# A minibinder on the strands and loops of a tail terminator

The surface this binder covered on the Pseudonocardiaceae tail terminator was a stretch of β-strands, where exposed leucine, valine and alanine side chains lay among polar ones, together with the adjoining loops. One of these loops presented a leucine, a serine and a tyrosine. The 63-residue minibinder laid its own strands across the site.

Target sequence: MTPAADALVVLSKALALHLAEAGLVRFPPASPGAGVPCYVEDFPVRDAPDALVLVRLEQGFPSTDLSGYDTPELRVLVRTAATAGWSAGYELAARIRRAVVGARQQTWAAGTDDEVVVLACDANDAGPVREGTDPAGRPVWAVSITINCLEATA

Starting binder sequence: SFDDYDEVNVRPTRLKGRDYVAIMFFLDNKLDLNFIFVPHKGELVVDIKKRGEGLIARFRFKL

The two are predicted to dock like this:
Amino acid sequence: MTPAADALVVLSKALALHLAEAGLVRFPPASPGAGVPCYVEDFPVRDAPDALVLVRLEQGFPSTDLSGYDTPELRVLVRTAATAGWSAGYELAARIRRAVVGARQQTWAAGTDDEVVVLACDANDAGPVREGTDPAGRPVWAVSITINCLEATA
Amino acid sequence: SFDDYDEVNVRPTRLKGRDYVAIMFFLDNKLDLNFIFVPHKGELVVDIKKRGEGLIARFRFKL
């Protein structure tokens, strides 16, 4: 009985690390450097900036530990300050989408405990989608992707 | 039918010291069906995954 939460987080962390390696985000969010902090699974509760990226598993269950996940779908949320307008968030979301869509047989988070072999990564939508604004009026864009991947087991 | 797929790729891959072979079937430039061959504990396990459905079959062959 491997905790399902651990399996759910590995893929989201691997994607976040991949985006950080591409220079699109900071992950872990406290990492030094420029860029928007990236979180996994949950929005930060306190002390987070208005602008952030959240990587979240939306659908798909861990299959067995042999072949990774059952058709996982991930959502990458890009939030910006209420005053920044919609275009800044779209630009980052589009760059994130371009960095992952069409991937074939890549390794994300290579050499870490979160290492994942991505066999294919496909966009679910033609481009970033307006998710809406949060209660503070901050725009949110979404990039939804379907990943076929292998995750190593113990 | 497999005749309806646009592309079929066969990819050996390696993850954390274990070899895998994936056969991937693409429709409209998206992965739709995937066979993953996995040696495990004296068996060859074949997983079949379908886009939107997940793991739809598993076969085990003793080695």
């Amino acid at each position: 009985m491997t905790p399902a939460a651990d399996a759910l987080v590995v893929l989201s962390k691997a994607l976040a690390l991949h985006l950080a390696e591409a220079g699109l985000v900071r992950f872990p969010p406290a990492s030094p450097g420029a860029g928007v902090p990236c979180y996994v699974e949950d929005f930060p509760v306190r002390d987070a900036p208005d602008a952030l990226v959240l990587v979240r598993l939306e659908q798909g269950f861990p299959s067995t530990d042999l072949s990774g996940y059952d058709t996982p779908e991930l959502r990458v949320l890009v939030r910006t300050a209420a005053t920044a307008g919609w275009s800044a968030g779209y630009e980052l979301a589009a760059r994130i989408r371009r960095a992952v869509v069409g991937a074939r047989q890549q390794t994300w988070a290579a050499g870490t405990d979160d290492e994942v072999v991505v066999l294919a990564c496909d966009a679910n939508d033609a481009g970033p989608v307006r998710e809406g604004t949060d209660p503070a009026g901050r725009p949110v864009w979404a990039v939804s992707i379907t990943i076929n991947c292998l995750e190593a087991t113990a | 039918s497999f005749d309806d797929y646009d592309e079929v790729n066969v990819r050996p891959t390696r993850l954390k010291g274990r070899d895998y072979v994936a056969i991937m079937f693409f429709l409209d430039n998206k992965l739709d069906l995937n066979f993953i061959f996995v040696p495990h504990k004296g068996e060859l396990v074949v997983d079949i995954k379908k886009r939107g459905e997940g793991l739809i079959a598993r076969f085990r062959f003793k080695l």

Nothing here was measured at the bench: the structures and the effects on binding were all computed. Each variant was made from the best design so far, called the reference, and compared with it. All substitutions were in the binder.

## The Leu66–Tyr69 loop and the Arg104 edge

The first substitution, K49S, replaced a lysine that hydrogen-bonded to target Ser67 and to the backbone of Ser67 and Tyr69. It kept the predicted affinity about the same, and the starting design stayed the reference. The serine rested against Tyr69, while binder Arg18 and Tyr20 gained hydrogen bonds to that loop's backbone, which may have made up for those lost.

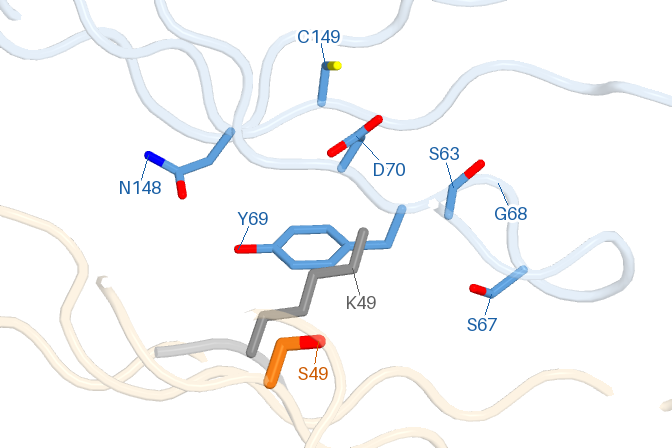
K49S, with the old side chain in gray, the new one in orange, and target residues including Ser67, Tyr69 and Asn148 in blue. The close-ups each come from a single predicted structure, whose polar contacts are dashed; a bond that most other predictions lack is treated as absent in the text.

F26W/V38Y enlarged a phenylalanine lying against target Arg104 and a valine touching target Leu66. As far as predicted binding went, the pair was detrimental. The variant could not be placed reliably on the target, so there were no new contacts to interpret and no way to blame either substitution.

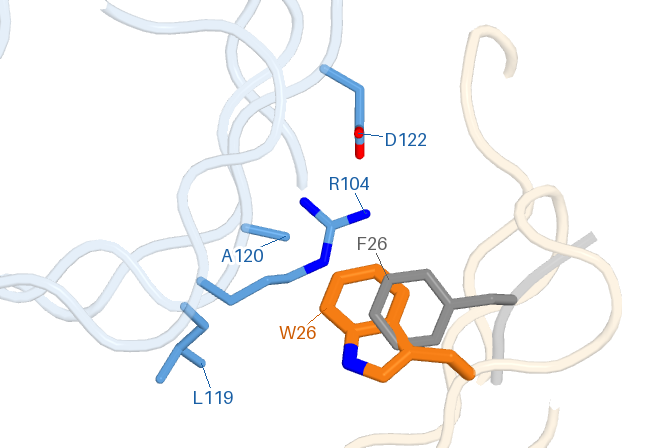
F26W beside target Arg104, Leu119, Ala120 and Asp122.

V38Y/K49Y put tyrosines in place of the valine on target Leu66 and the lysine bonded to Ser67 and Tyr69. This variant seemed, in the prediction, to bind more strongly, and it became the reference. Binder Tyr38 covered Leu66 and Ser67, while Tyr49 hydrogen-bonded to Ser67 and leaned on Tyr69. Binder Asn34 also switched its hydrogen bond from target Asn148 to Tyr69. A ring bearing a hydroxyl plausibly suits this partly greasy, partly polar loop, though the credit belongs to the pair.

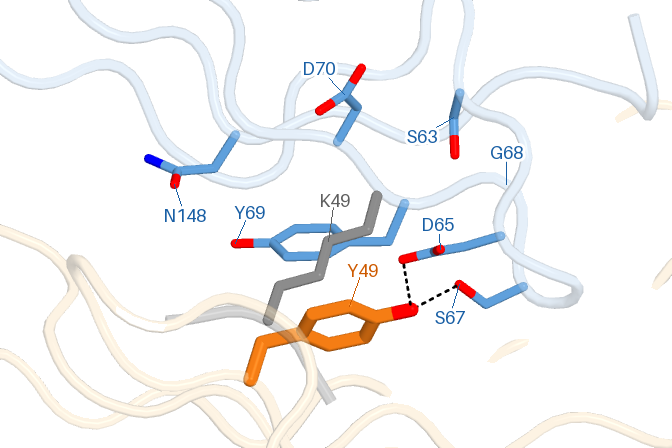
K49Y among target Asp65, Ser67, Tyr69 and Asp70.

F26W/N34D changed the phenylalanine, now against target Arg104 and Ala120, and the asparagine bonded to target Tyr69. It left the modelled hold on the target tighter, and both substitutions were carried forward. Each new residue kept its predecessor's partners, and binder Asn9 and Arg11 gained hydrogen bonds to target Gln105. The contacts did not reveal which substitution mattered. Trp26 had now appeared in both a losing and a winning pair, so its value may depend on its company.

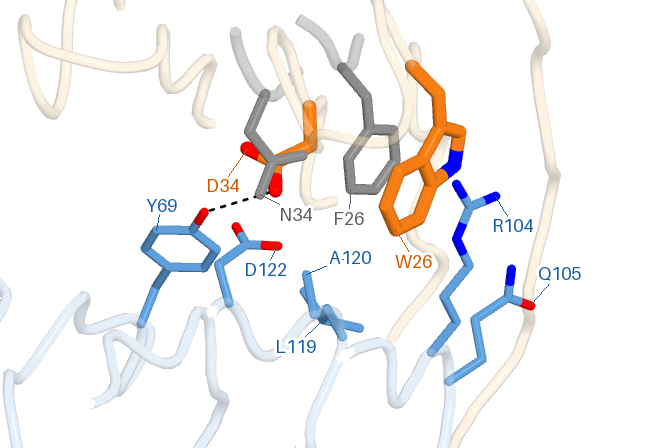
F26W/N34D with target Tyr69, Arg104 and Ala120.

## Around Leu66, Ser67 and Leu150

Y20A removed a ring that lay on target Leu150 and hydrogen-bonded to the backbone of target Ser67. Predicted recognition of the target was poorer. The alanine made no lasting contact, and the binder shifted, its Leu15 leaving target Glu115 and Val117 and meeting Ser67. The tyrosine probably helped set the binder's position by bridging strand and loop.

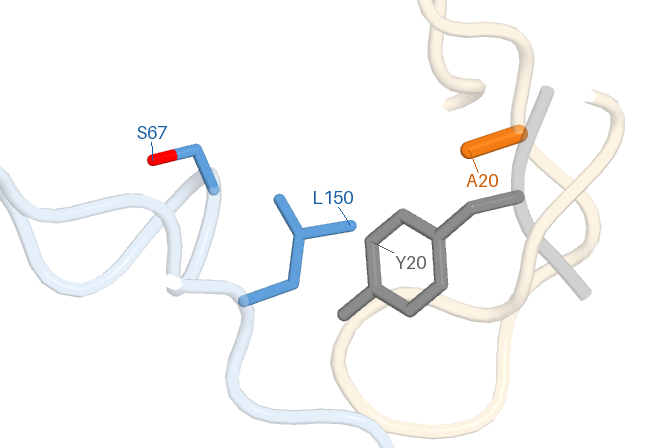
Y20A opposite target Ser67 and Leu150.

Y20S/R58Q changed the same tyrosine along with an arginine that hydrogen-bonded to target Thr64 and touched Leu66. Together they lowered the computed affinity. Neither new residue held a steady contact, and the binder moved again. A serine hydroxyl presumably cannot reach as far as a tyrosine's, although losing the arginine may also have contributed.

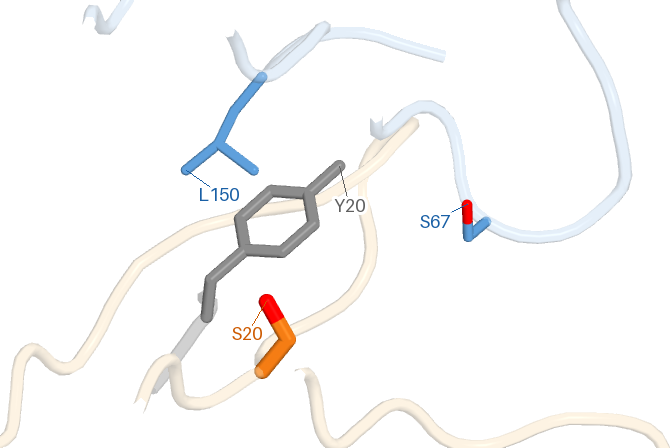
Y20S opposite target Ser67 and Leu150.

Y38E placed a carboxylate where the tyrosine had covered target Leu66 and Ser67. For predicted binding, this was strongly detrimental. The glutamate only grazed Ser67, and binder His40 lost its contact with Leu66 too. A charged group is likely a poor cover for an exposed leucine.

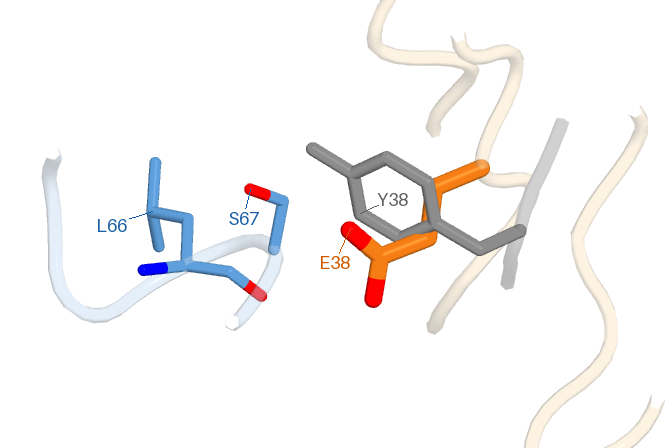
Y38E next to target Leu66 and Ser67.

I36V/R58M trimmed an isoleucine resting on target Tyr69 and replaced the arginine at target Thr64 and Leu66. The variant was predicted to bind far less strongly than the reference. Valine still touched Tyr69 and methionine still touched Leu66, but the Thr64 hydrogen bond was gone. These modest changes did not readily explain so large a drop.

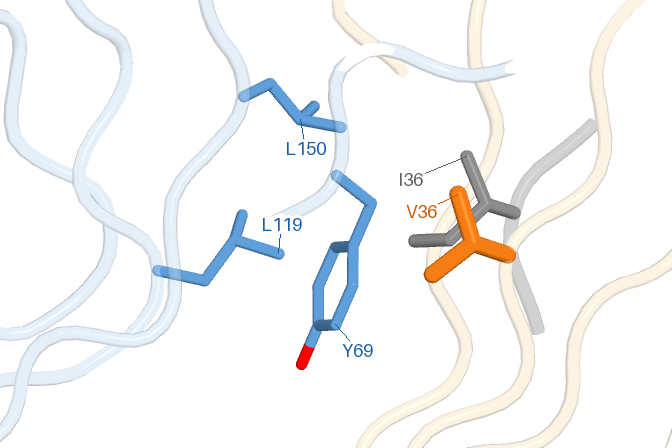
I36V with target Tyr69, Leu119 and Leu150.

A22V/Y38L altered an alanine that just brushed target Leu119 and the tyrosine over target Leu66 and Ser67. It left the computed hold about as it was and was not carried forward. Binder Val22 settled against Leu119, and Leu38 kept the contact with Leu66. Set beside the glutamate result, this suggested that position 38 mainly needs nonpolar surface, though a gain at 22 could have hidden a loss at 38.

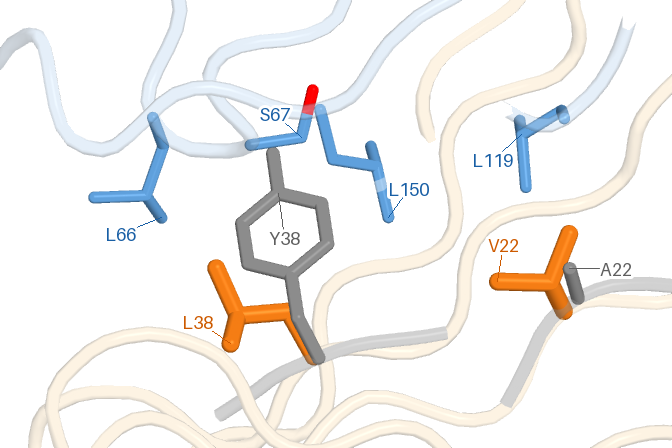
A22V/Y38L with target Leu66, Ser67, Leu119 and Leu150.

## The Gln105 strand

N9R/H40T replaced an asparagine hydrogen-bonded to target Gln105 and a histidine touching target Leu66. Modelled recognition was much poorer. No dependable arrangement of the complex emerged, and with both ends of the site disturbed at once, the cause remained open.

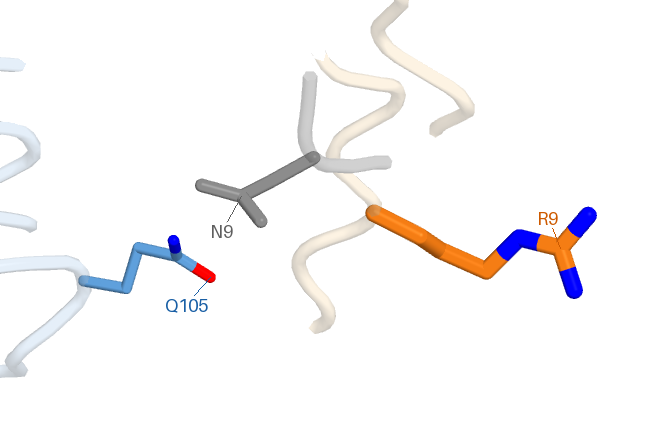
N9R near target Gln105, with the variant laid onto the earlier design's pose.

R11Y exchanged an arginine that lay along target Gln105 and hydrogen-bonded to its backbone. This single substitution raised the predicted affinity greatly, and the variant became the reference. The tyrosine preserved those contacts, added a hydrogen bond to the backbone of target Gln106 and reached Leu119. Binder Lys16 also gained a backbone hydrogen bond to target Glu115. The rigid ring probably supplied nonpolar contact while holding a hydrogen-bonding group at the target's main chain.

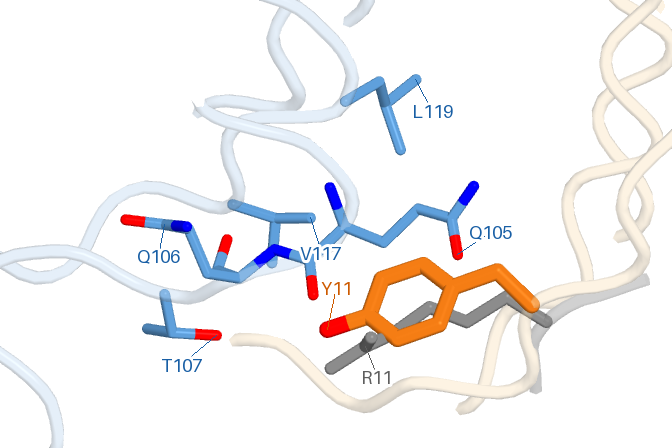
R11Y among target Gln105, Gln106, Val117 and Leu119.

Y11S then exchanged that tyrosine, with its contacts to target Gln105, Gln106 and Leu119, for a small hydroxyl side chain. In terms of computed binding, it was highly detrimental. Serine touched only Gln105, and the hydrogen bonds to the target's backbone at this position disappeared, supporting the idea that the ring's bulk and reach mattered.

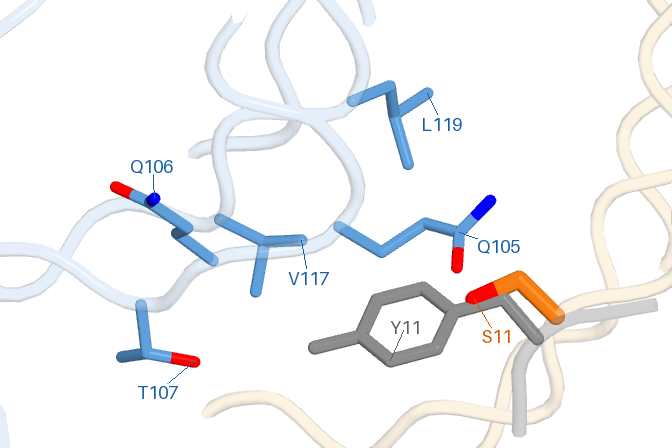
Y11S among target Gln105, Gln106, Val117 and Leu119.

## The Ser67 loop and the Asp122 margin

Y49S took away the tyrosine that bonded to target Ser67 and leaned on Tyr69. The variant appeared in the calculation to bind far less strongly, and its placement was too uncertain to assign contacts. Serine had been tolerated here in the starting design, but there it replaced lysine. The comparison was now with tyrosine, in an interface that may have come to depend on that ring.

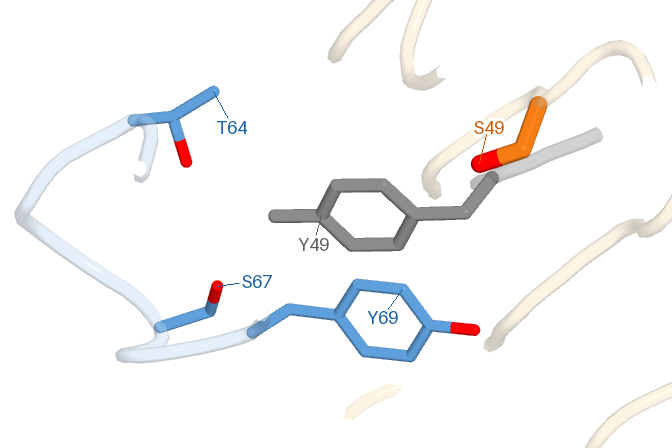
Y49S near target Thr64, Ser67 and Tyr69, with the variant laid onto the earlier design's pose.

K30P/R58K changed a lysine in glancing contact with target Asp122 and the arginine lying on target Leu66. It left the predicted hold much looser. Neither replacement kept a steady contact, the binder shifted, and its Asn9 came away from target Gln105. Proline may have distorted its strand, since it lacks a backbone NH. However, every variant that replaced Arg58 had fared worse, always with a second substitution, so either change could be responsible.

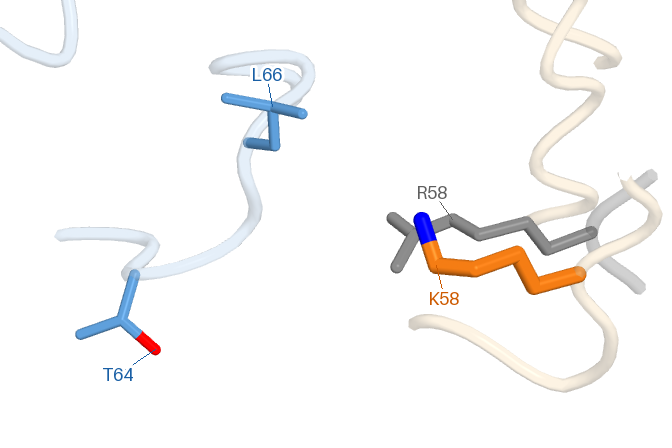
R58K beside target Thr64 and Leu66.

Y20H/K30W replaced the tyrosine bridging target Ser67 and Leu150 and the same lysine near Asp122. Recognition was predicted to be poorer. Histidine reproduced the tyrosine's contacts, and tryptophan merely skimmed Asp122 as lysine had, so the contacts offered no clear explanation.

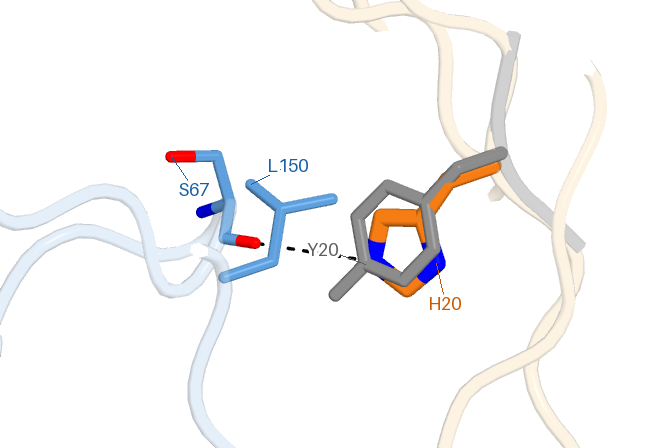
Y20H opposite target Ser67 and Leu150.

Y20E/D34S changed that bridging tyrosine together with the aspartate hydrogen-bonded to target Tyr69. The pair sharply lowered the expected affinity. Both new side chains made only marginal contact with the former partners, and binder Tyr11 lost target Gln106 and Leu119. A charge beside Leu150 and a shorter reach toward Tyr69 could each have loosened the fit.

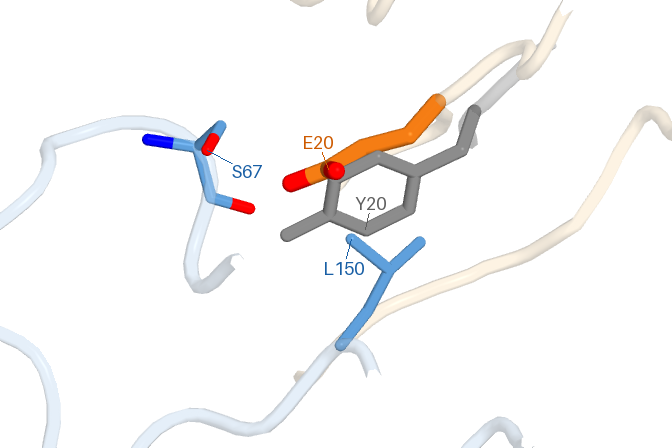
Y20E opposite target Ser67 and Leu150.

## The rim at Arg104 and Gln105

N9F put a phenyl ring in place of the asparagine that touched and hydrogen-bonded to target Gln105. As far as modelled binding went, it was neutral, and the reference was retained. Phenylalanine lay against Gln105 without the hydrogen bond, and binder Tyr11 lost its bond to Gln106. Added nonpolar contact, including binder Leu31 on target Leu119, may have compensated.

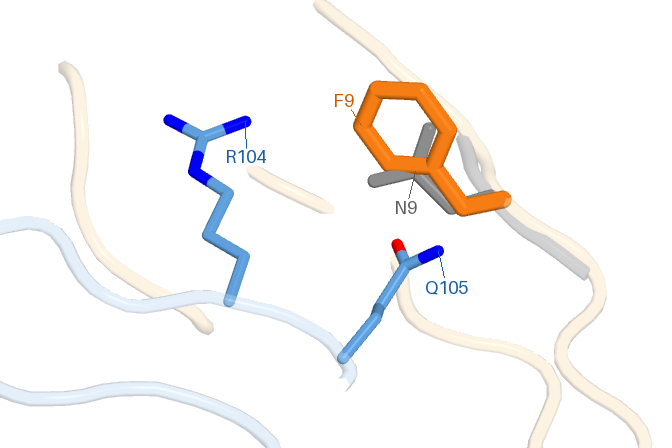
N9F beside target Arg104 and Gln105.

E7A/L55G removed a glutamate salt-bridged to target Arg104 and a leucine with no persistent target contact. This variant was predicted to bind about as strongly as the reference and was not adopted. Neither new residue engaged the target, while binder Asn29 regained a backbone hydrogen bond to Arg104. The salt bridge seemed dispensable, as such pairs often are when exposed to water.

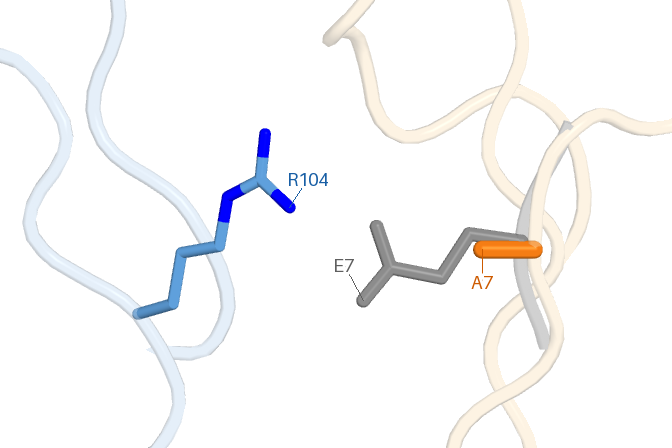
E7A beside target Arg104.

## The interface as a whole

The best design was the R11Y variant, carrying R11Y/F26W/N34D/V38Y/K49Y relative to the start. It was predicted to bind far better than the starting design, with a confidently modelled interface.

Final binder sequence: SFDDYDEVNVYPTRLKGRDYVAIMFWLDNKLDLDFIFYPHKGELVVDIYKRGEGLIARFRFKL

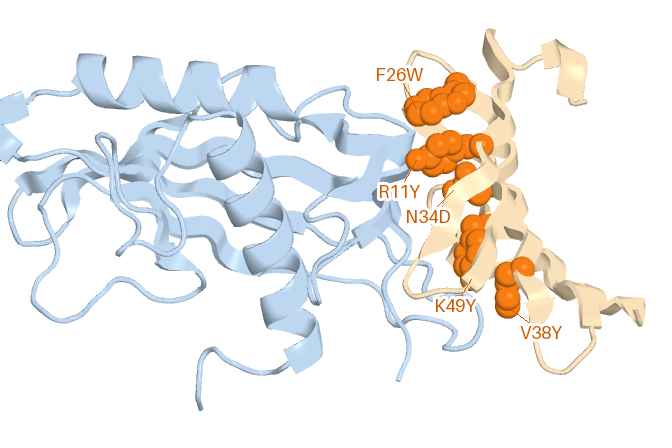
The final complex, with the target in pale blue, the binder in pale orange and the side chains that differ from the start as orange spheres.

The predictions favored side chains that cover this target's exposed nonpolar residues while hydrogen-bonding nearby, often to its backbone. Single substitutions made the clearest case for tyrosine at binder positions 11, 20 and 49: Tyr11 against target Gln105, Gln106 and Leu119, Tyr20 between Ser67 and Leu150, and Tyr49 at Ser67 and Tyr69. Binder position 38 was best served by nonpolar bulk over target Leu66, from tyrosine or, alongside A22V, leucine.

With less certainty, because they changed only in pairs, the predictions favored keeping binder Trp26 against target Arg104 and Ala120, binder Asp34 and Ile36 against Tyr69, and binder His40 and Arg58 against Leu66. Binder positions 7 and 55 tolerated small residues, and position 9 accepted phenylalanine. The changes to avoid, on these calculations, were shrinking the tyrosines at 11, 20 or 49, placing a carboxylate beside target Leu66 or possibly Leu150, and perhaps putting proline into an interface strand.